# Fitting a nanobody to a helical patch on a GlcG/HbpS family protein

A helical surface that mixes charged and greasy side chains sets a binder two jobs: cover the hydrocarbon, and leave each charge with a partner or with access to water. That was the problem on this GlcG/HbpS family heme-binding protein from Pseudomonadota.

Target sequence: MTLELASQLASQAIATCTAAGFNVSVVVDDRAGQERVASRSDMAGPHTLVAAREKAYTSASSRVSTQALGERSRAPGGPAYLTYIPGFLLLGGGVPVNAGGEVIGAIGVAGAPSGLQDERCALTAIELLKDKISPGNSH

Starting nanobody, 117 residues: QVQLVESGGGLVQAGGSLRLSCAASGIIERFLVVAWYRQDPGKQRALVARIISLPVKQYDDSVKGRFTISRDNAKNTVHLQMNSLKPEDTAVYYCNARPGVEGDDYWGQGTQVTVSS

The two are predicted to dock like this:
């Protein structure tokens, strides 16, 4: 996860959510869960940047979406204790970024009316930039 | 798991219009990408238009301003409005949907569009 790619992902996720009428913050982490970019749109709520950071960190650490991890943690016999890990947030809007079958980092989005809408902004940004994420695998 | 069925193809004169429809057996709103592709004889399928979630629309340059992709979540359908048709628009048109960034595409059977001079 380069700074250039992380900046493009964050900008695209904000633009996608803004076009849908959502004021969000976006954070992009590398594979080690270290922040490359944090962006807050002008009208995003006061907690959205912290939420986006935690969603990105959670997804980078688990290598799964925060929506899927949250569903898993609430299932019978699931790891409900994951909500107590400092810096984790099991709300939709955090997704891993894959290049050639390898997770290279994660993106977290917060500020849409639901975690699923946050996640859609992240997934749309990844889809629009997939040729830059995996330039040797584009067809 | 998900079935896509195209309709609305046929023979039309140059300058005319057609509206292609794609009915889905699954919930089309949950797919990250819904699209229309075309296939010419002896060629691979080529993207014509797509909707990415949170309605980002993209078009091949050859159809911009003439074709419009839309999605009707209530009817669970995807449409391609084809205006100002040209003979070079003659092809088999396929509906496509993909659930996420990764994973399997779903394809319809195709519908023939023929534009006569």

All structures and binding effects described here came from computer prediction, not from experiments. Numbering is sequential along each chain, without an antibody scheme.

At the start, the binder's Arg50 and Arg98 formed salt bridges with target Glu127, and its Glu29 made a backbone hydrogen bond to target Arg120. Binder Leu32, Val33, Ile52, Ser53, Val56 and Val101 lay against the target's helical stretch from Arg120 to Leu128. Each mutant was built on the running best.

## I52M/S53T/L54R/V56K

The I52M/S53T/L54R/V56K mutant was predicted to be far less able to bind. In CDR2, Ile52 and Val56 had covered target Thr124 and Leu128, Ser53 had met target Arg120, and Leu54 had lacked a steady partner. No reliable pose emerged afterward. Added positive charge near that arginine and leucine may have been unwelcome, but no single edit could be blamed.

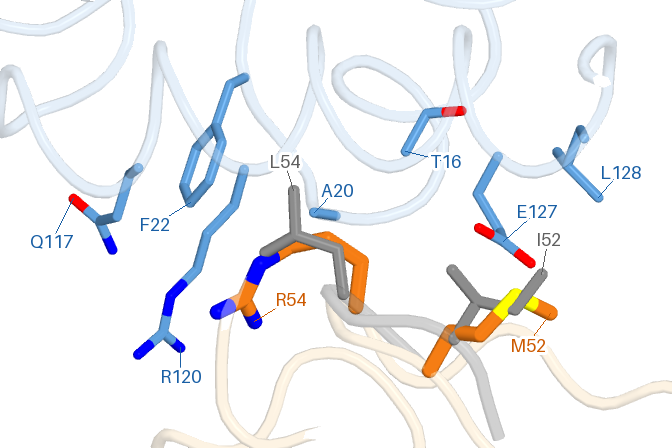
I52M and L54R laid onto the earlier pose, with old side chains gray, new ones orange and target residues, including Phe22, Arg120 and Glu127, blue. Only one of the repeated predictions is pictured each time, with dashes for its possible hydrogen bonds; a bond that most other predictions lack is treated as absent in the text.

## S53G/V56T

Benchmarked against the running best, S53G/V56T ranked about equally for predicted binding. Without a side chain, binder position 53 only grazed target Arg120 and Thr124. Thr56, shaped like valine but more polar, kept target Leu128 and let go of Thr124. Binder Leu54 gained a backbone hydrogen bond to Thr124, while framework Arg71 came near the like-charged Arg120. Gains and losses may have cancelled, and the starting design stayed.

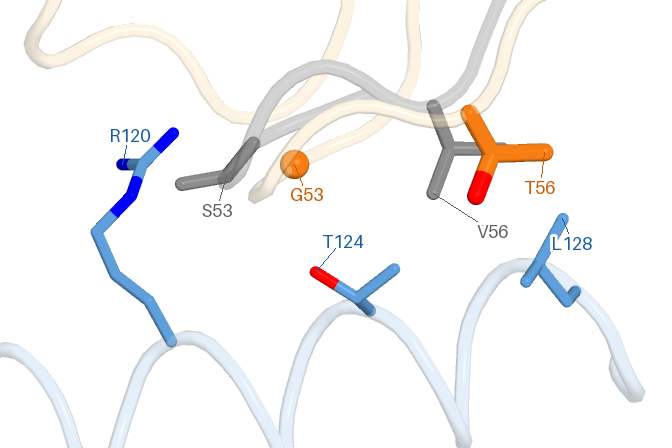
V56T and S53G with target Arg120, Thr124 and Leu128.

## I52V/S53G/L54F/G103A

With I52V/S53G/L54F/G103A, the nanobody was expected to bind more readily, and this became the running best. The smaller Val52 retained target Thr124, Glu127 and Leu128, and Gly53 again made only light contact. Phe54 brushed target Thr16, Arg120 and Thr124, where leucine had made no lasting contact, while binder position 103 stayed unengaged. The broad aromatic ring plausibly helped, though its effect was not isolated.

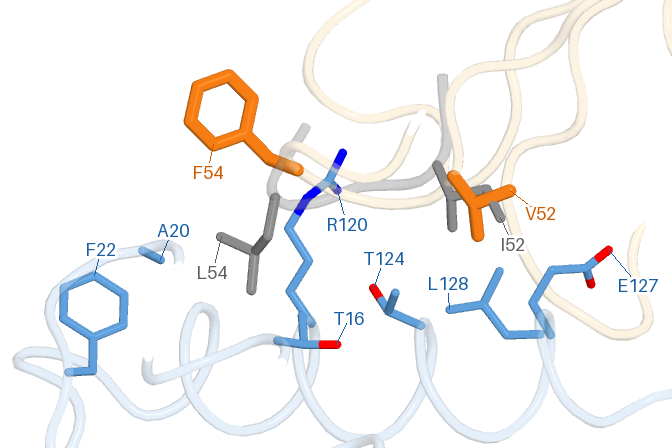
I52V and L54F with target Thr16, Phe22, Arg120, Thr124 and Leu128.

## G53V/V56A

Engineered into the running best, G53V/V56A greatly loosened modelled binding. Val53 pressed against target Arg120, but binder Glu29 lost its backbone hydrogen bond to that residue. Ala56 no longer reached target Leu128, and binder Val52 lost it too. Crowding at one spot and poor coverage at the other may both have contributed.

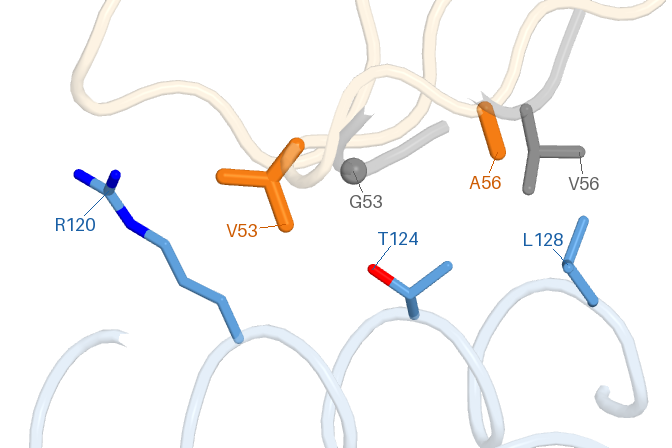
G53V and V56A beside target Arg120, Thr124 and Leu128.

## P55N/D104P

P55N/D104P was predicted to leave the nanobody better able to bind, and both edits were kept. Neither position had a steady target contact before or after, so contacts did not explain the gain. Proline restricts the backbone, and removing one from CDR2 while adding one to CDR3 may have altered the loops' shapes.

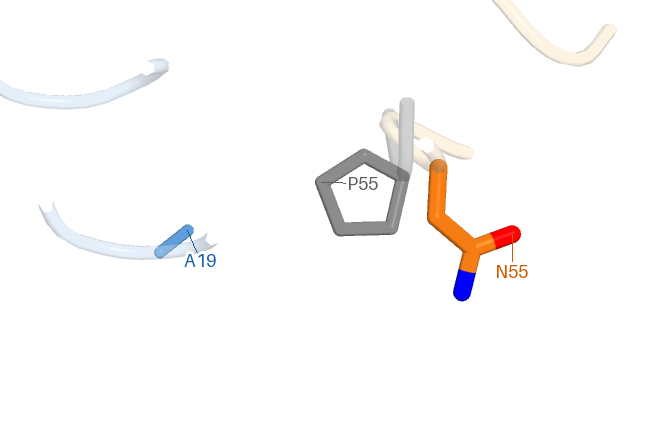
P55N with target Ala19.

## V56T/G100D

Compared with the running best, V56T/G100D ranked higher for computed binding and was carried forward. Thr56 held target Leu128 as valine had, and Asp100 just reached target Leu123, where glycine had no steady contact. Binder Phe54 also settled against target Thr16, and binder Val101 against Leu123. The benefit may have come from this improved packing by neighbours.

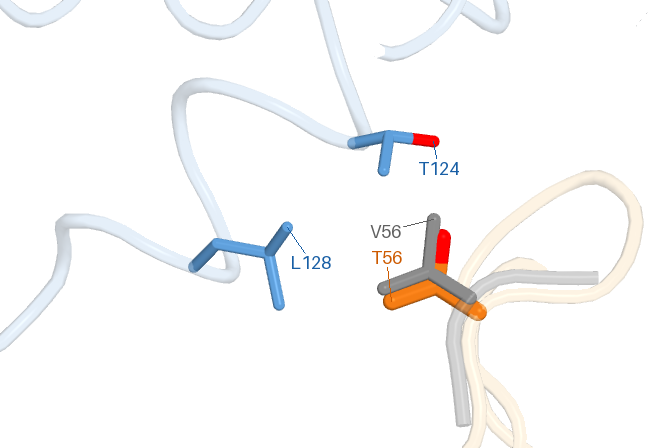
V56T with target Thr124 and Leu128.

## L32V/F54I

Carrying L32V/F54I, the nanobody was expected to bind far less readily. By then, Phe54 had been nestled among target Thr16, Ala20, Phe22, Gln117, Arg120 and Cys121. Ile54 kept only Ala20 and Arg120, and a backbone hydrogen bond from binder Gly53 to Arg120 disappeared. Val32 preserved leucine's contacts with target Leu123 and Glu127, making the missing ring the likelier cause.

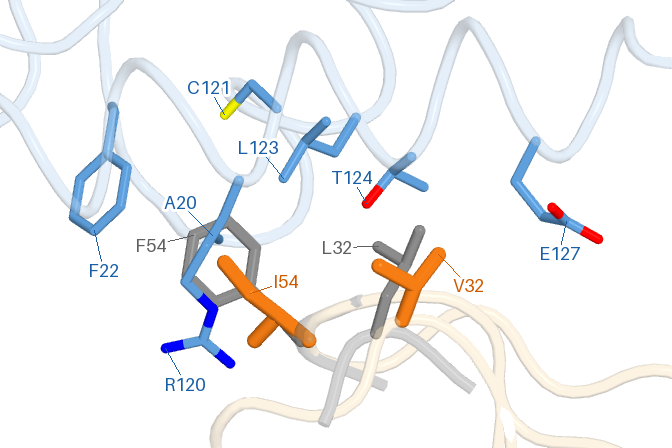
F54I and L32V with target Ala20, Phe22, Arg120, Cys121 and Leu123.

## L32Y/V33I/G53Y/V101N

Introduced together, L32Y/V33I/G53Y/V101N sharply weakened predicted binding. Tyr32 and Ile33 kept the old contacts, and Tyr32 added a hydrogen bond to the backbone of target Leu123. However, Tyr53 lay against target Arg120 and Leu123, and the backbone bonds to Arg120 from binder positions 29, 31 and 53 vanished. Polar Asn101 also gave up target Ile126. These losses apparently outweighed the new contacts.

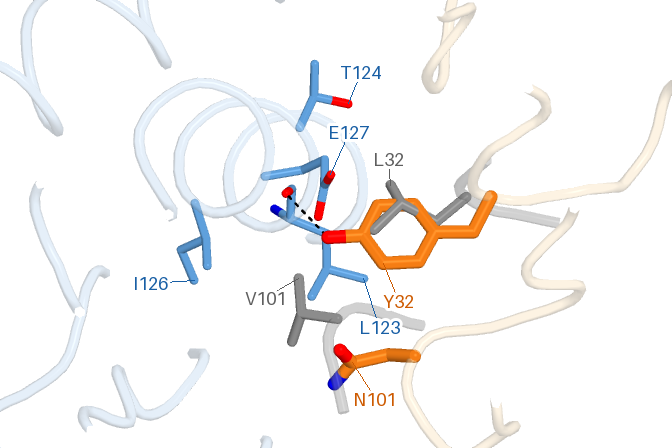
L32Y and V101N with target Leu123, Thr124, Ile126 and Glu127.

## L32G/G53N

The L32G/G53N mutant was computed to be much less able to bind, and it could not be placed reliably on the target. Gly32 removed the side chain that had covered target Leu123 and Glu127, while Asn53 added bulk where the backbone had bonded to target Arg120. Either could have unseated the binder.

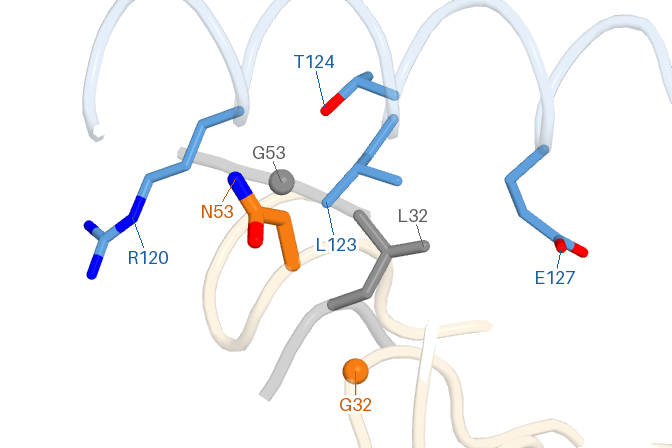
G53N and L32G with target Arg120, Leu123, Thr124 and Glu127.

## R50N/T56Y

Set against the running best, R50N/T56Y ranked lower for predicted binding. Short, neutral Asn50 lost arginine's salt bridge to target Glu127, whereas Tyr56 still rested on target Leu128. The broken charge pair was the more probable cost, and a new backbone bond from binder Arg30 to target Arg120 did not appear to repay it.

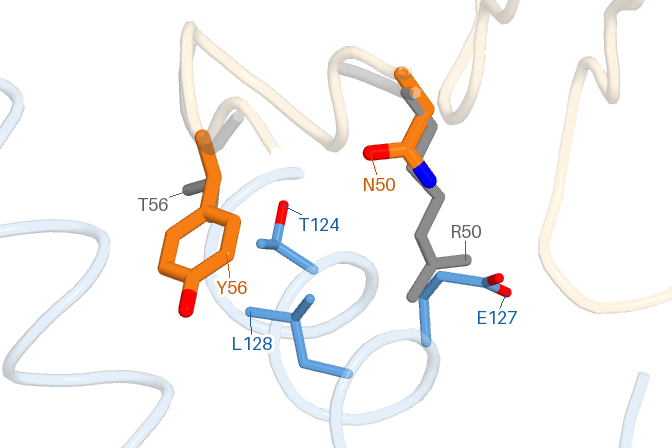
T56Y and R50N with target Thr124, Glu127 and Leu128.

## R30E/F31E/R50M/R98H

With R30E/F31E/R50M/R98H, the modelled nanobody bound far less readily and had no dependable pose. Both arginines that had paired with target Glu127 were gone. The CDR1 glutamates might have seemed a match for target Arg120, which Arg30 had skimmed and Phe31 had bonded through its backbone, but they brought no evident rescue.

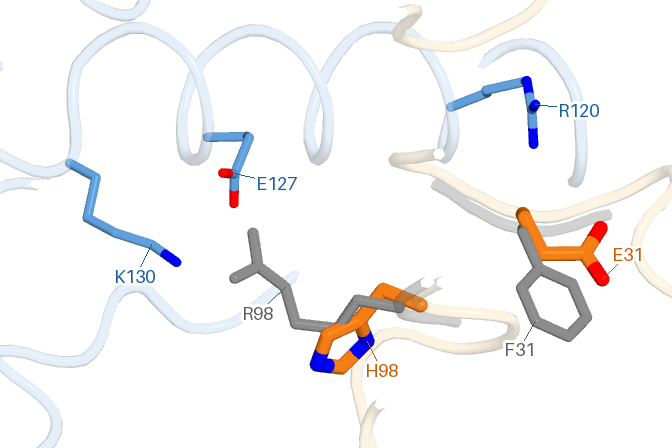
R98H and F31E laid onto the earlier pose, with target Arg120, Glu127 and Lys130.

## F31Q/F54Q/D100L/E102S

Built into the running best, F31Q/F54Q/D100L/E102S greatly loosened predicted binding and left the pose uncertain. Asp100 and Glu102 had only grazed target Leu123 and Asn98, respectively, and Phe31 had bonded through its backbone. Suspicion therefore fell mainly on exchanging the well-packed Phe54 ring for a flexible, polar amide.

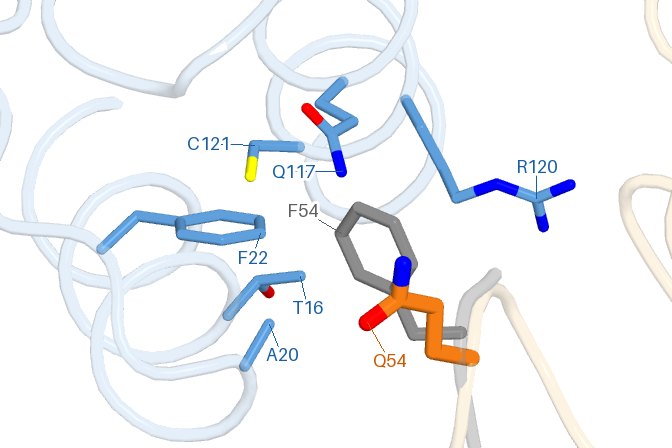
F54Q with target Thr16, Ala20, Phe22, Gln117, Arg120 and Cys121.

## G53D/T56Q

G53D/T56Q was predicted to leave the nanobody far less able to bind. Asp53 formed a salt bridge with target Arg120, but the backbone bonds to it from binder positions 29, 31 and 53 were lost. Binder Phe54 slipped off target Gln117, and Gln56 kept only a faint touch on target Leu128. A charge pair seemed a poor trade for the existing fit.

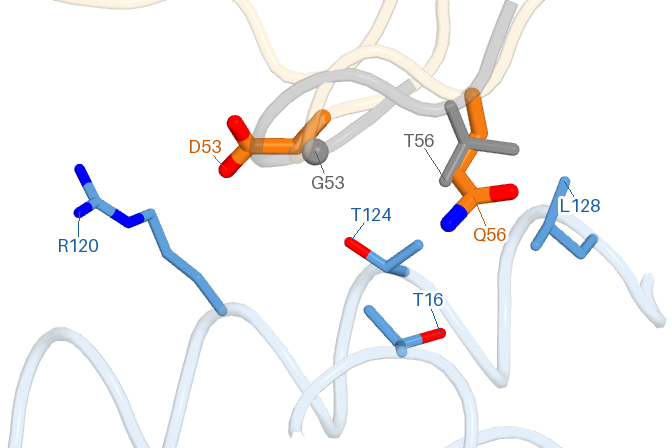
G53D and T56Q with target Thr16, Arg120, Thr124 and Leu128.

## F31I/D100N

Benchmarked against the running best, F31I/D100N ranked about level for computed binding and was not kept. Ile31 preserved the backbone bond to target Arg120, an interaction that needs no ring, and Asn100 skimmed target Leu123 as aspartate had. Binder Arg30 gained a backbone bond to Arg120 without clear benefit.

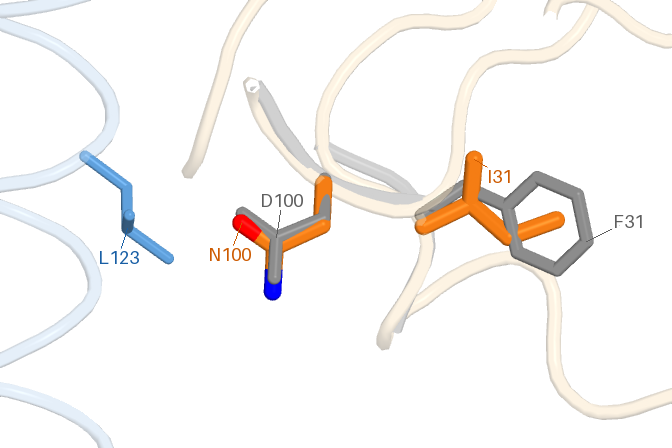
F31I and D100N with target Leu123.

## R30K/T56I/P99E/E102D

Bearing R30K/T56I/P99E/E102D, the nanobody was expected to bind much as before, so the running best stood. Light touches became hydrogen bonds, from the Lys30 backbone to target Arg120 and from Asp102 to target Asn98. Ile56 kept target Leu128, and binder position 99 remained unengaged. The new bonds may have gained little over bonding to water.

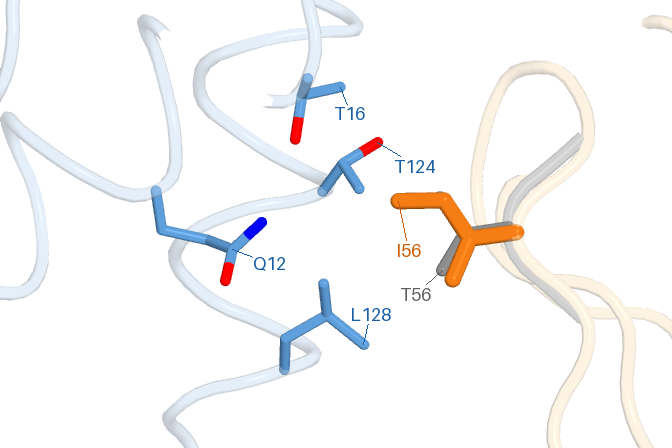
T56I with target Gln12, Thr16, Thr124 and Leu128.

## What this target wants from a binder

The overall best design carried I52V/S53G/L54F/P55N/V56T/G100D/G103A/D104P. It ranked far above the start for predicted binding, with a confidently modelled interface.

Final sequence: QVQLVESGGGLVQAGGSLRLSCAASGIIERFLVVAWYRQDPGKQRALVARIVGFNTKQYDDSVKGRFTISRDNAKNTVHLQMNSLKPEDTAVYYCNARPDVEAPDYWGQGTQVTVSS

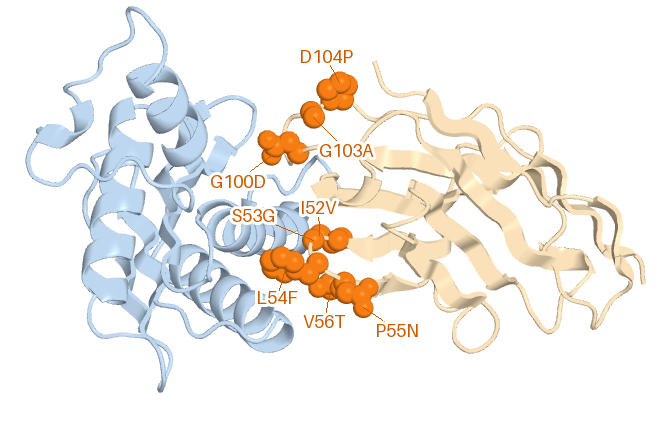
The whole final complex, with the target pale blue, the binder pale orange and side chains that differ from the start as orange spheres.

The predictions favored an aromatic ring at binder position 54, seated among target Thr16, Ala20, Phe22 and Cys121, and arginines at 50 and 98 to pair with target Glu127. Target Arg120 was best met by backbone hydrogen bonds from binder positions 29, 31 and 53, with glycine at 53. Aliphatic side chains at 32, 33, 52 and 101 covered the target helix from Leu123 to Leu128, and threonine, valine or isoleucine at 56 suited target Leu128.

Because edits always came in groups, the warnings are inferences. The predictions disfavored mutants with anything larger than serine at binder position 53, without the ring once it was seated at 54, or without the arginine partners of target Glu127. They favored protecting that arrangement over adding a hydrogen bond or salt bridge at its expense.